Target (NUDIX hydrolase from Gammaproteobacteria, possibly a single domain): SKVLLCKRAIAPRKCYWTLPAGFMENAESTPQAATRETREEACAEVDLANLYTLIDLPHINQVFMIFRAELVGGFSAGPESLEVALFDEHEIPWDELAFITIERTLRHFYADRPHDEFPLHISMVTPEDRERY

Starting binder (63-residue minibinder): DRPVIFFQLRISSDDDDDDDDDGRTKKKRFFFKQGNDDVELILRARKDEDTGRWRIYDVEIIQ

Predicted starting complex, target first:
């Protein structure tokens, strides 16, 4: 299946490809926040958001939770994106991904896809990882 | 076959989660919903003696 990516219109990493991202608001459950942020950044509708990767960034005291969902309906670029597009595996712009969290998630996805099983993947960003990004 | 979208949420992990008594391990808890289920995620970390940084050594998911 194709994957939706957003080309960043803003710093940092302007013009690099990313996933929709945001902060969890009070009063929202995690699936609700993921759905809302997707609509705000990609102007897209999604169905069945499940937690897929969790990546700890201890050097900045943050955790990234990445949800996998199915795209329902159309999509378009929101104000923080220059472009939004669907990518096949061989089209993924690996050298132009904005952050390690995105690359790691996509590599897990394509490793999982032949088995049609998508378990939760948990990891931490190391100093070596940061040197690449 | 419908396309897949991934979405990332950023959560601060630097406050009021409990540490173990001796200060060598740390536990952080997150609560969220997945579908109709309430889910608790527990991360356990240990301080690396060589680098002084925290490394995750255990993850527990409770539904």

The site on the target included strand residues A21–F23 and N61–E70, helix residues such as P31, A34, T38 and F109, and loop residues such as P20, M24 and L71. No experimental measurements were used, and all structures and binding effects are computational predictions. Each design was made from the best so far, called the baseline, and compared with it. The starting binder served as the first baseline and could not be placed reliably on the target.

With P3L, in the binder's N-terminal loop, predicted binding was weaker. Neither version had a dependable binding mode, so no contact could explain the difference.

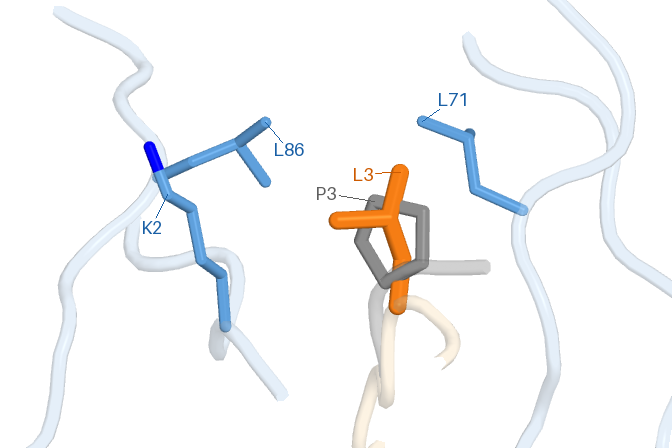
P3L near target K2, L71 and L86, with the old side chain in gray, the new one in orange and target residues in blue. Throughout, dashed lines are the polar contacts of just the one model drawn; the text counts only contacts that most of the models share.

W54M, in the binder's fourth strand, left predicted binding unchanged. Exchanging the indole for a flexible side chain still gave no reliable placement, and the starting sequence remained the baseline.

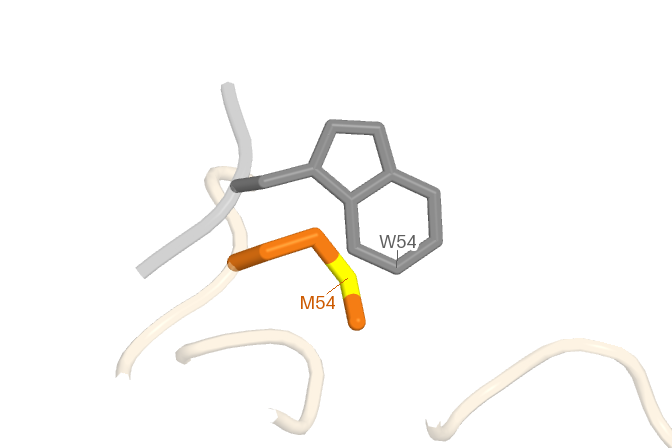
W54M, with no target residue close enough to be drawn.

I5V+R10S+Q34N was predicted to improve binding and became the baseline. A defined complex now emerged. In the binder's first strand, V5 packed against target L4, V46 and L71 and formed a backbone hydrogen bond with A69. Binder S10 paired its backbone with target G22 and M24 and lay against F23 and F64, while N34, in the second strand, only grazed target L48 and A49. Smaller side chains may have let the first strand settle between target strands, but no mutation could be credited individually.

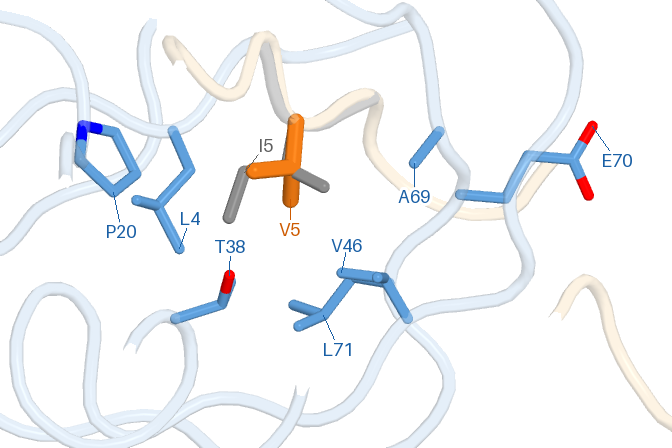
I5V with target L4, P20, T38, V46, A69, E70 and L71.

V5F gave a predicted loss. The complex was no longer well defined, leaving no dependable counterpart to the valine's contacts with target L4, V46, A69 and L71. This hydrophobic pocket was probably too small for a phenyl ring.

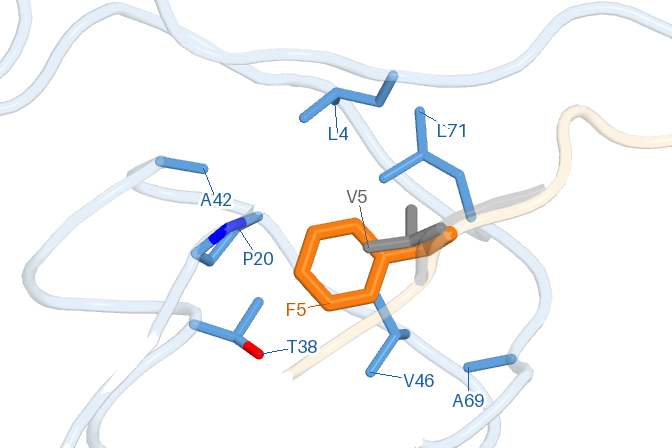
V5F with target L4, P20, T38, A42, V46, A69 and L71.

Predicted binding was unchanged by I11V, in the first strand. The shorter side chain gave up isoleucine's packing on target M24 and V63 but retained contact with M65, and the backbone hydrogen bond to V63 persisted. The lost packing apparently mattered little.

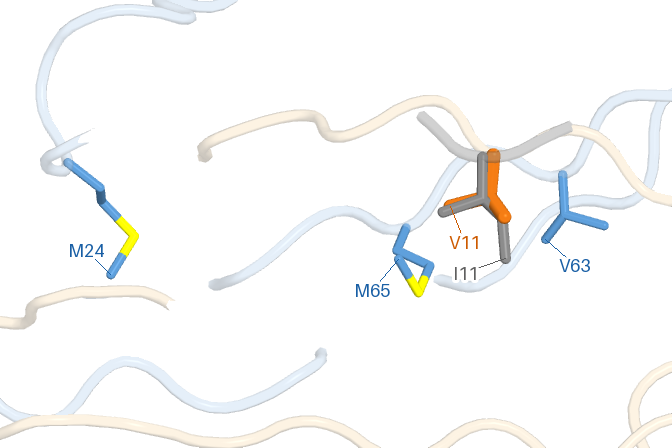
I11V with target M24, V63 and M65.

I11F likewise made no difference to predicted binding. Phenylalanine kept the same M65 contact and V63 backbone bond as valine, and binder F7 gained contact with target A69. Position 11 thus seemed to accept hydrophobic side chains of varied size while the backbone stayed paired. The baseline kept isoleucine.

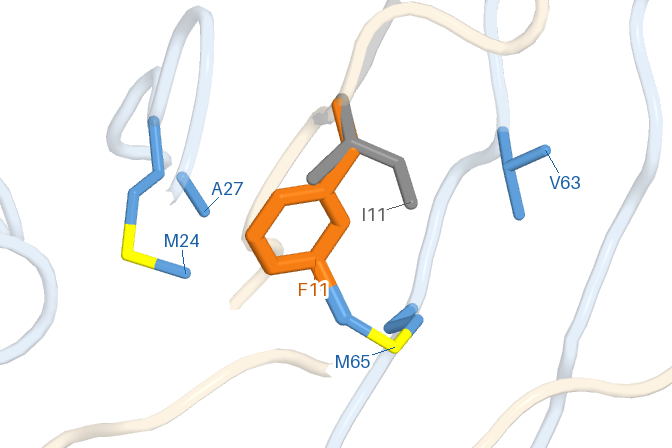
I11F with target M24, A27, V63 and M65.

For F31L, in the second strand, predicted binding was about the same. The phenylalanine had only brushed target A27, S29 and P31, and the leucine made no persistent contact, suggesting a position at the edge of the interface.

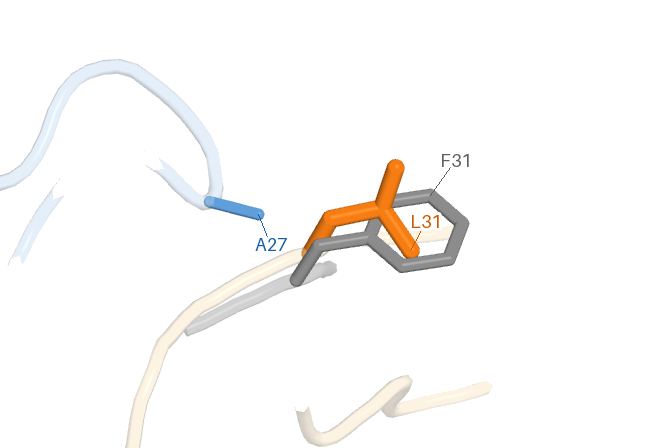
F31L with target A27, the old binder superimposed on the new pose.

F31N produced neither a predicted gain nor a loss. The asparagine lightly touched target P31, and binder D14 picked up contact with target N61. Tolerance of a polar amide as well as leucine supported a peripheral role for position 31, which remained phenylalanine.

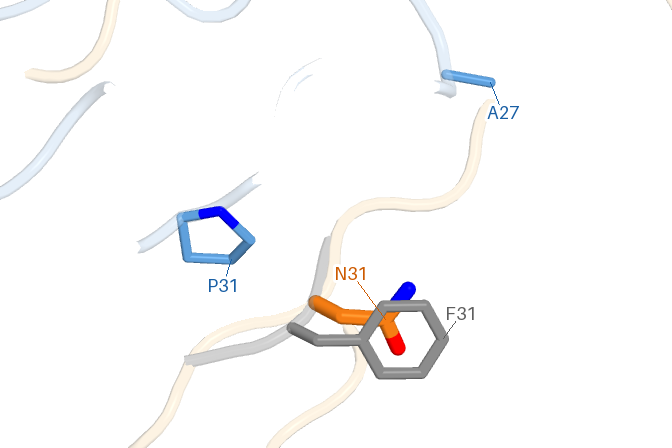
F31N with target A27 and P31.

P3W+F7S+K33V was predicted to impair binding severely. In the baseline, binder P3 packed on target L71 and L86 and bonded to the L71 backbone, F7 packed on target T38 and paired with the F67 backbone, and K33 skimmed target P31 and L48. The mutant could not be placed with confidence. Crowding at position 3 or lost packing at position 7 were plausible causes, but the design did not separate them.

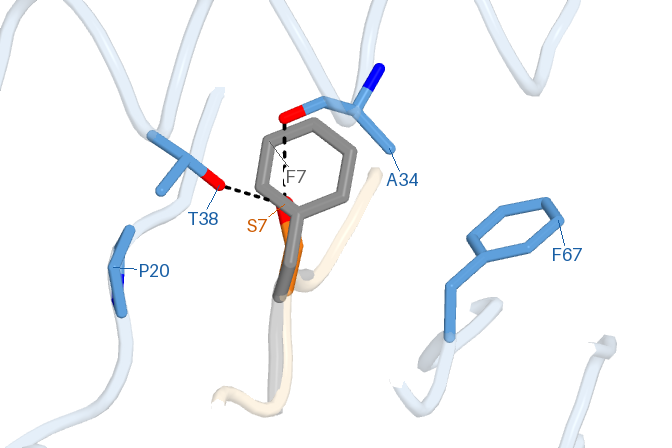
F7S with target P20, A34, T38 and F67.

Predicted binding was reduced by R2K+I11E+L41F. Binder R2 had formed salt bridges with target D47 and E70, I11 had rested on target M24, V63 and M65, and L41, in the third strand, had lain just within reach of target L51 and M65. No reliable complex remained. Lysine preserved the positive charge, whereas glutamate brought a charge to a hydrophobic patch, making I11E a plausible but unisolated cause.

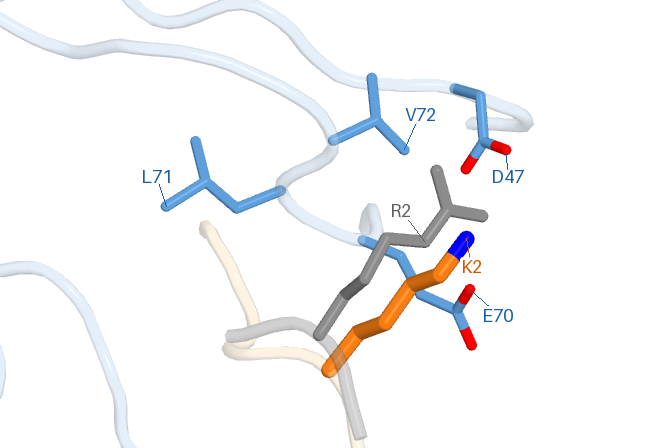
R2K with target D47, E70, L71 and V72.

F7L had no appreciable effect on predicted binding and was not retained. Leucine preserved the contact with target T38 and the backbone bond to F67 and added packing on P20 and A69, while binder R53 reached target H59. An aliphatic side chain could apparently replace the ring here, although the extra contacts brought no advantage.

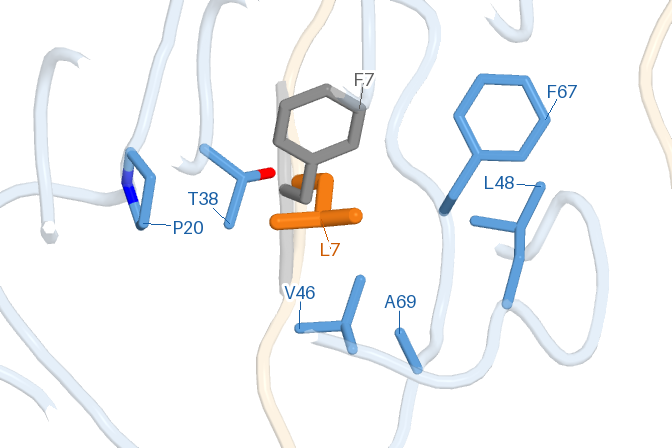
F7L with target P20, T38, V46, L48, F67 and A69.

With K33Q, in the second strand, predicted binding held level. The lysine's marginal contacts with target P31 and L48 disappeared, while binder D14 and F31 came to rest on target N61 and P31, respectively. The charge at position 33 appeared dispensable, and the baseline stood.

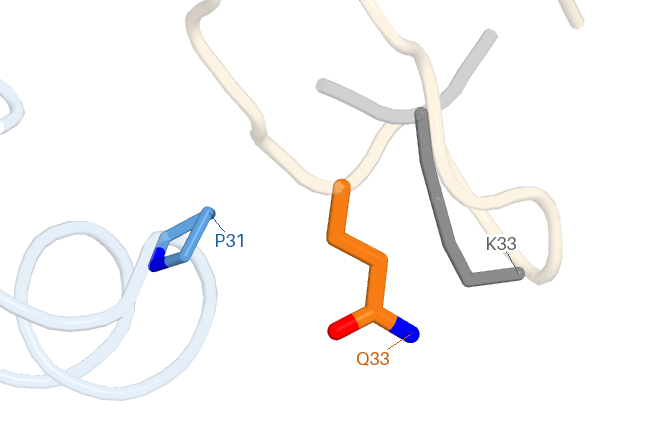
K33Q with target P31.

S13H, in the loop after the first strand, gave a large predicted gain and became the baseline. Serine had hydrogen-bonded only to target N61. Histidine kept the backbone-to-backbone bond, added a hydrogen bond to target D56 and packed on N61, Q62 and V63. Elsewhere, binder D14 hydrogen-bonded to target N61, and binder D1 and F7 contacted target S1 and A69, respectively. The imidazole probably anchored this end of the strand by offering both a flat packing surface and a polar group with more reach than serine.

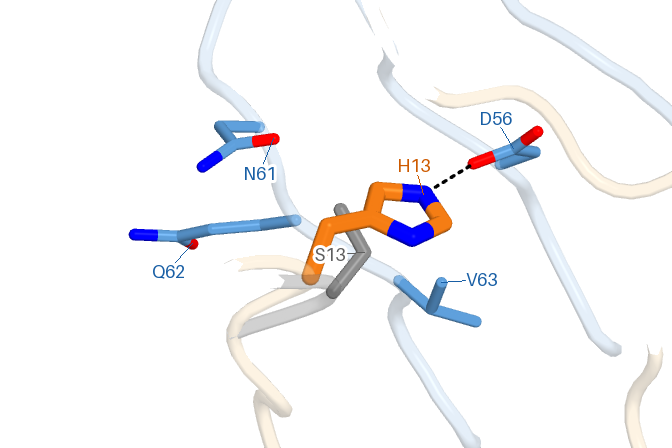
S13H with target D56, N61, Q62 and V63.

Predicted binding was much weaker with V4N+L9P+I56E, and the binder shifted on the target. Binder N4 kept valine's backbone bonds to target K2 and L4 and its contact with F109, and added a hydrogen bond to R68. Binder P9 retained packing on target F67 but lost leucine's contacts with M24 and A34 and its backbone bond to M65. In the fourth strand, E56 kept none of isoleucine's contacts with target D56 and V63.

New contacts from binder N34, L41 and V59 did not compensate, and the hydrogen bonds from binder I11 to target V63 and from H13 to target D56 were lost. Proline lacks the amide hydrogen used in strand pairing, and glutamate may have been repelled by target D56, but their contributions could not be separated.

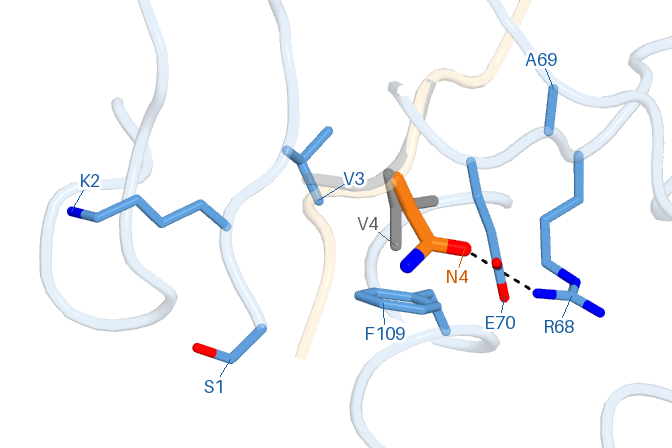
V4N with target S1, K2, V3, R68, A69, E70 and F109.

F30D, in the second strand, caused a large predicted loss. Phenylalanine had packed on target M24 and M65, whereas aspartate hydrogen-bonded to target T30. The binder moved, gaining some packing through F7 and L9 but losing contacts with target A69, N61 and N50. A single polar interaction seemed a poor substitute for a ring covering two methionines.

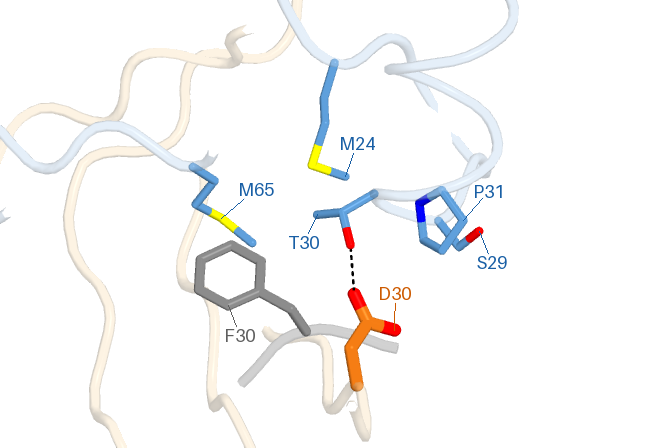
F30D with target M24, S29, T30, P31 and M65.

Predicted binding was stronger with F7Y, which was carried forward. Phenylalanine had packed on target A34, F67 and A69. Tyrosine gave up A34, kept the others and the F67 backbone bond, and also reached P20, T35, T38 and A49. The backbone of binder G35 gained a hydrogen bond to target N50, although binder D1 lost its packing on target S1 and R2 its salt bridge to D47. Tyrosine may have filled this partly polar pocket better than phenylalanine or leucine, but no hydrogen bond from its hydroxyl was identified.

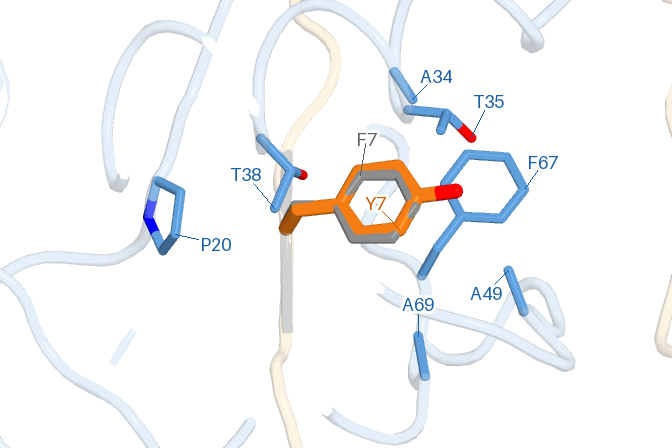
F7Y with target P20, A34, T35, T38, A49, F67 and A69.

F32V, in the second strand, sharply reduced predicted binding. Phenylalanine had spanned target P31, L51 and F67, whereas valine touched only T30 and F67. Binder P3 gained contact with target K2, but N34 and G35 lost interactions with target N50 and L51. The large ring probably both filled a hydrophobic patch and held the neighboring turn against the target.

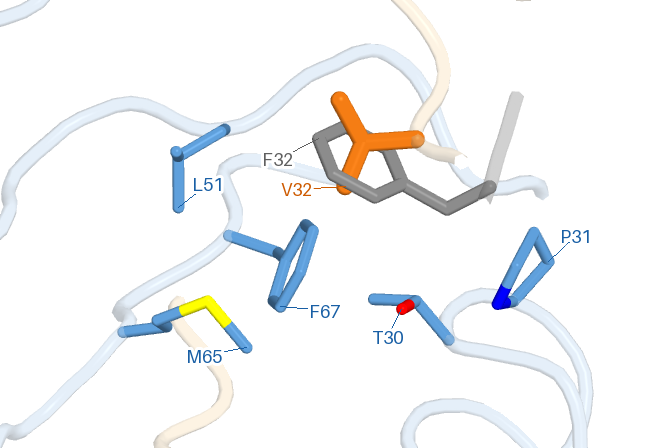
F32V with target T30, P31, L51, M65 and F67.

The best design overall carried I5V+F7Y+R10S+S13H+Q34N. Its predicted binding was much stronger than that of the starting binder, and its interface was modelled with confidence.

Best binder: DRPVVFYQLSISHDDDDDDDDDGRTKKKRFFFKNGNDDVELILRARKDEDTGRWRIYDVEIIQ

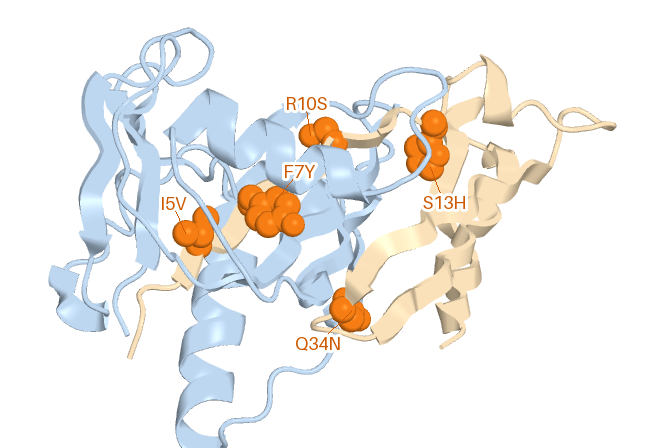
The whole final complex, with the target in pale blue, the binder in pale orange and side chains that differ from the start as orange spheres.

The predictions favored a binder whose first strand paired with the target on both sides, with target K2, L4, P20, G22 and M24 along one edge and V63, M65, F67, A69 and L71 along the other. On this strand they favored a compact hydrophobic residue at position 5, tyrosine at 7 and any of the hydrophobic residues tested at 11, followed by histidine at 13 to reach target D56. Serine at 10 and asparagine at 34 belonged to the best design but were never tested alone. Binder F6 was never varied, though it packed extensively against target residues including Y52, I66, L106 and F109.

On the second strand, the predictions favored large hydrophobic side chains at 30 and 32, with phenylalanines covering target M24, P31, L51 and F67. Positions 31 and 33 tolerated polar replacements. The clearest changes to avoid were a bulky ring at 5, an acidic residue at 30 and a small side chain at 32. Proline at 9, serine at 7, tryptophan at 3 and glutamate at 11 or 56 were also suspect, although each appeared only alongside other mutations.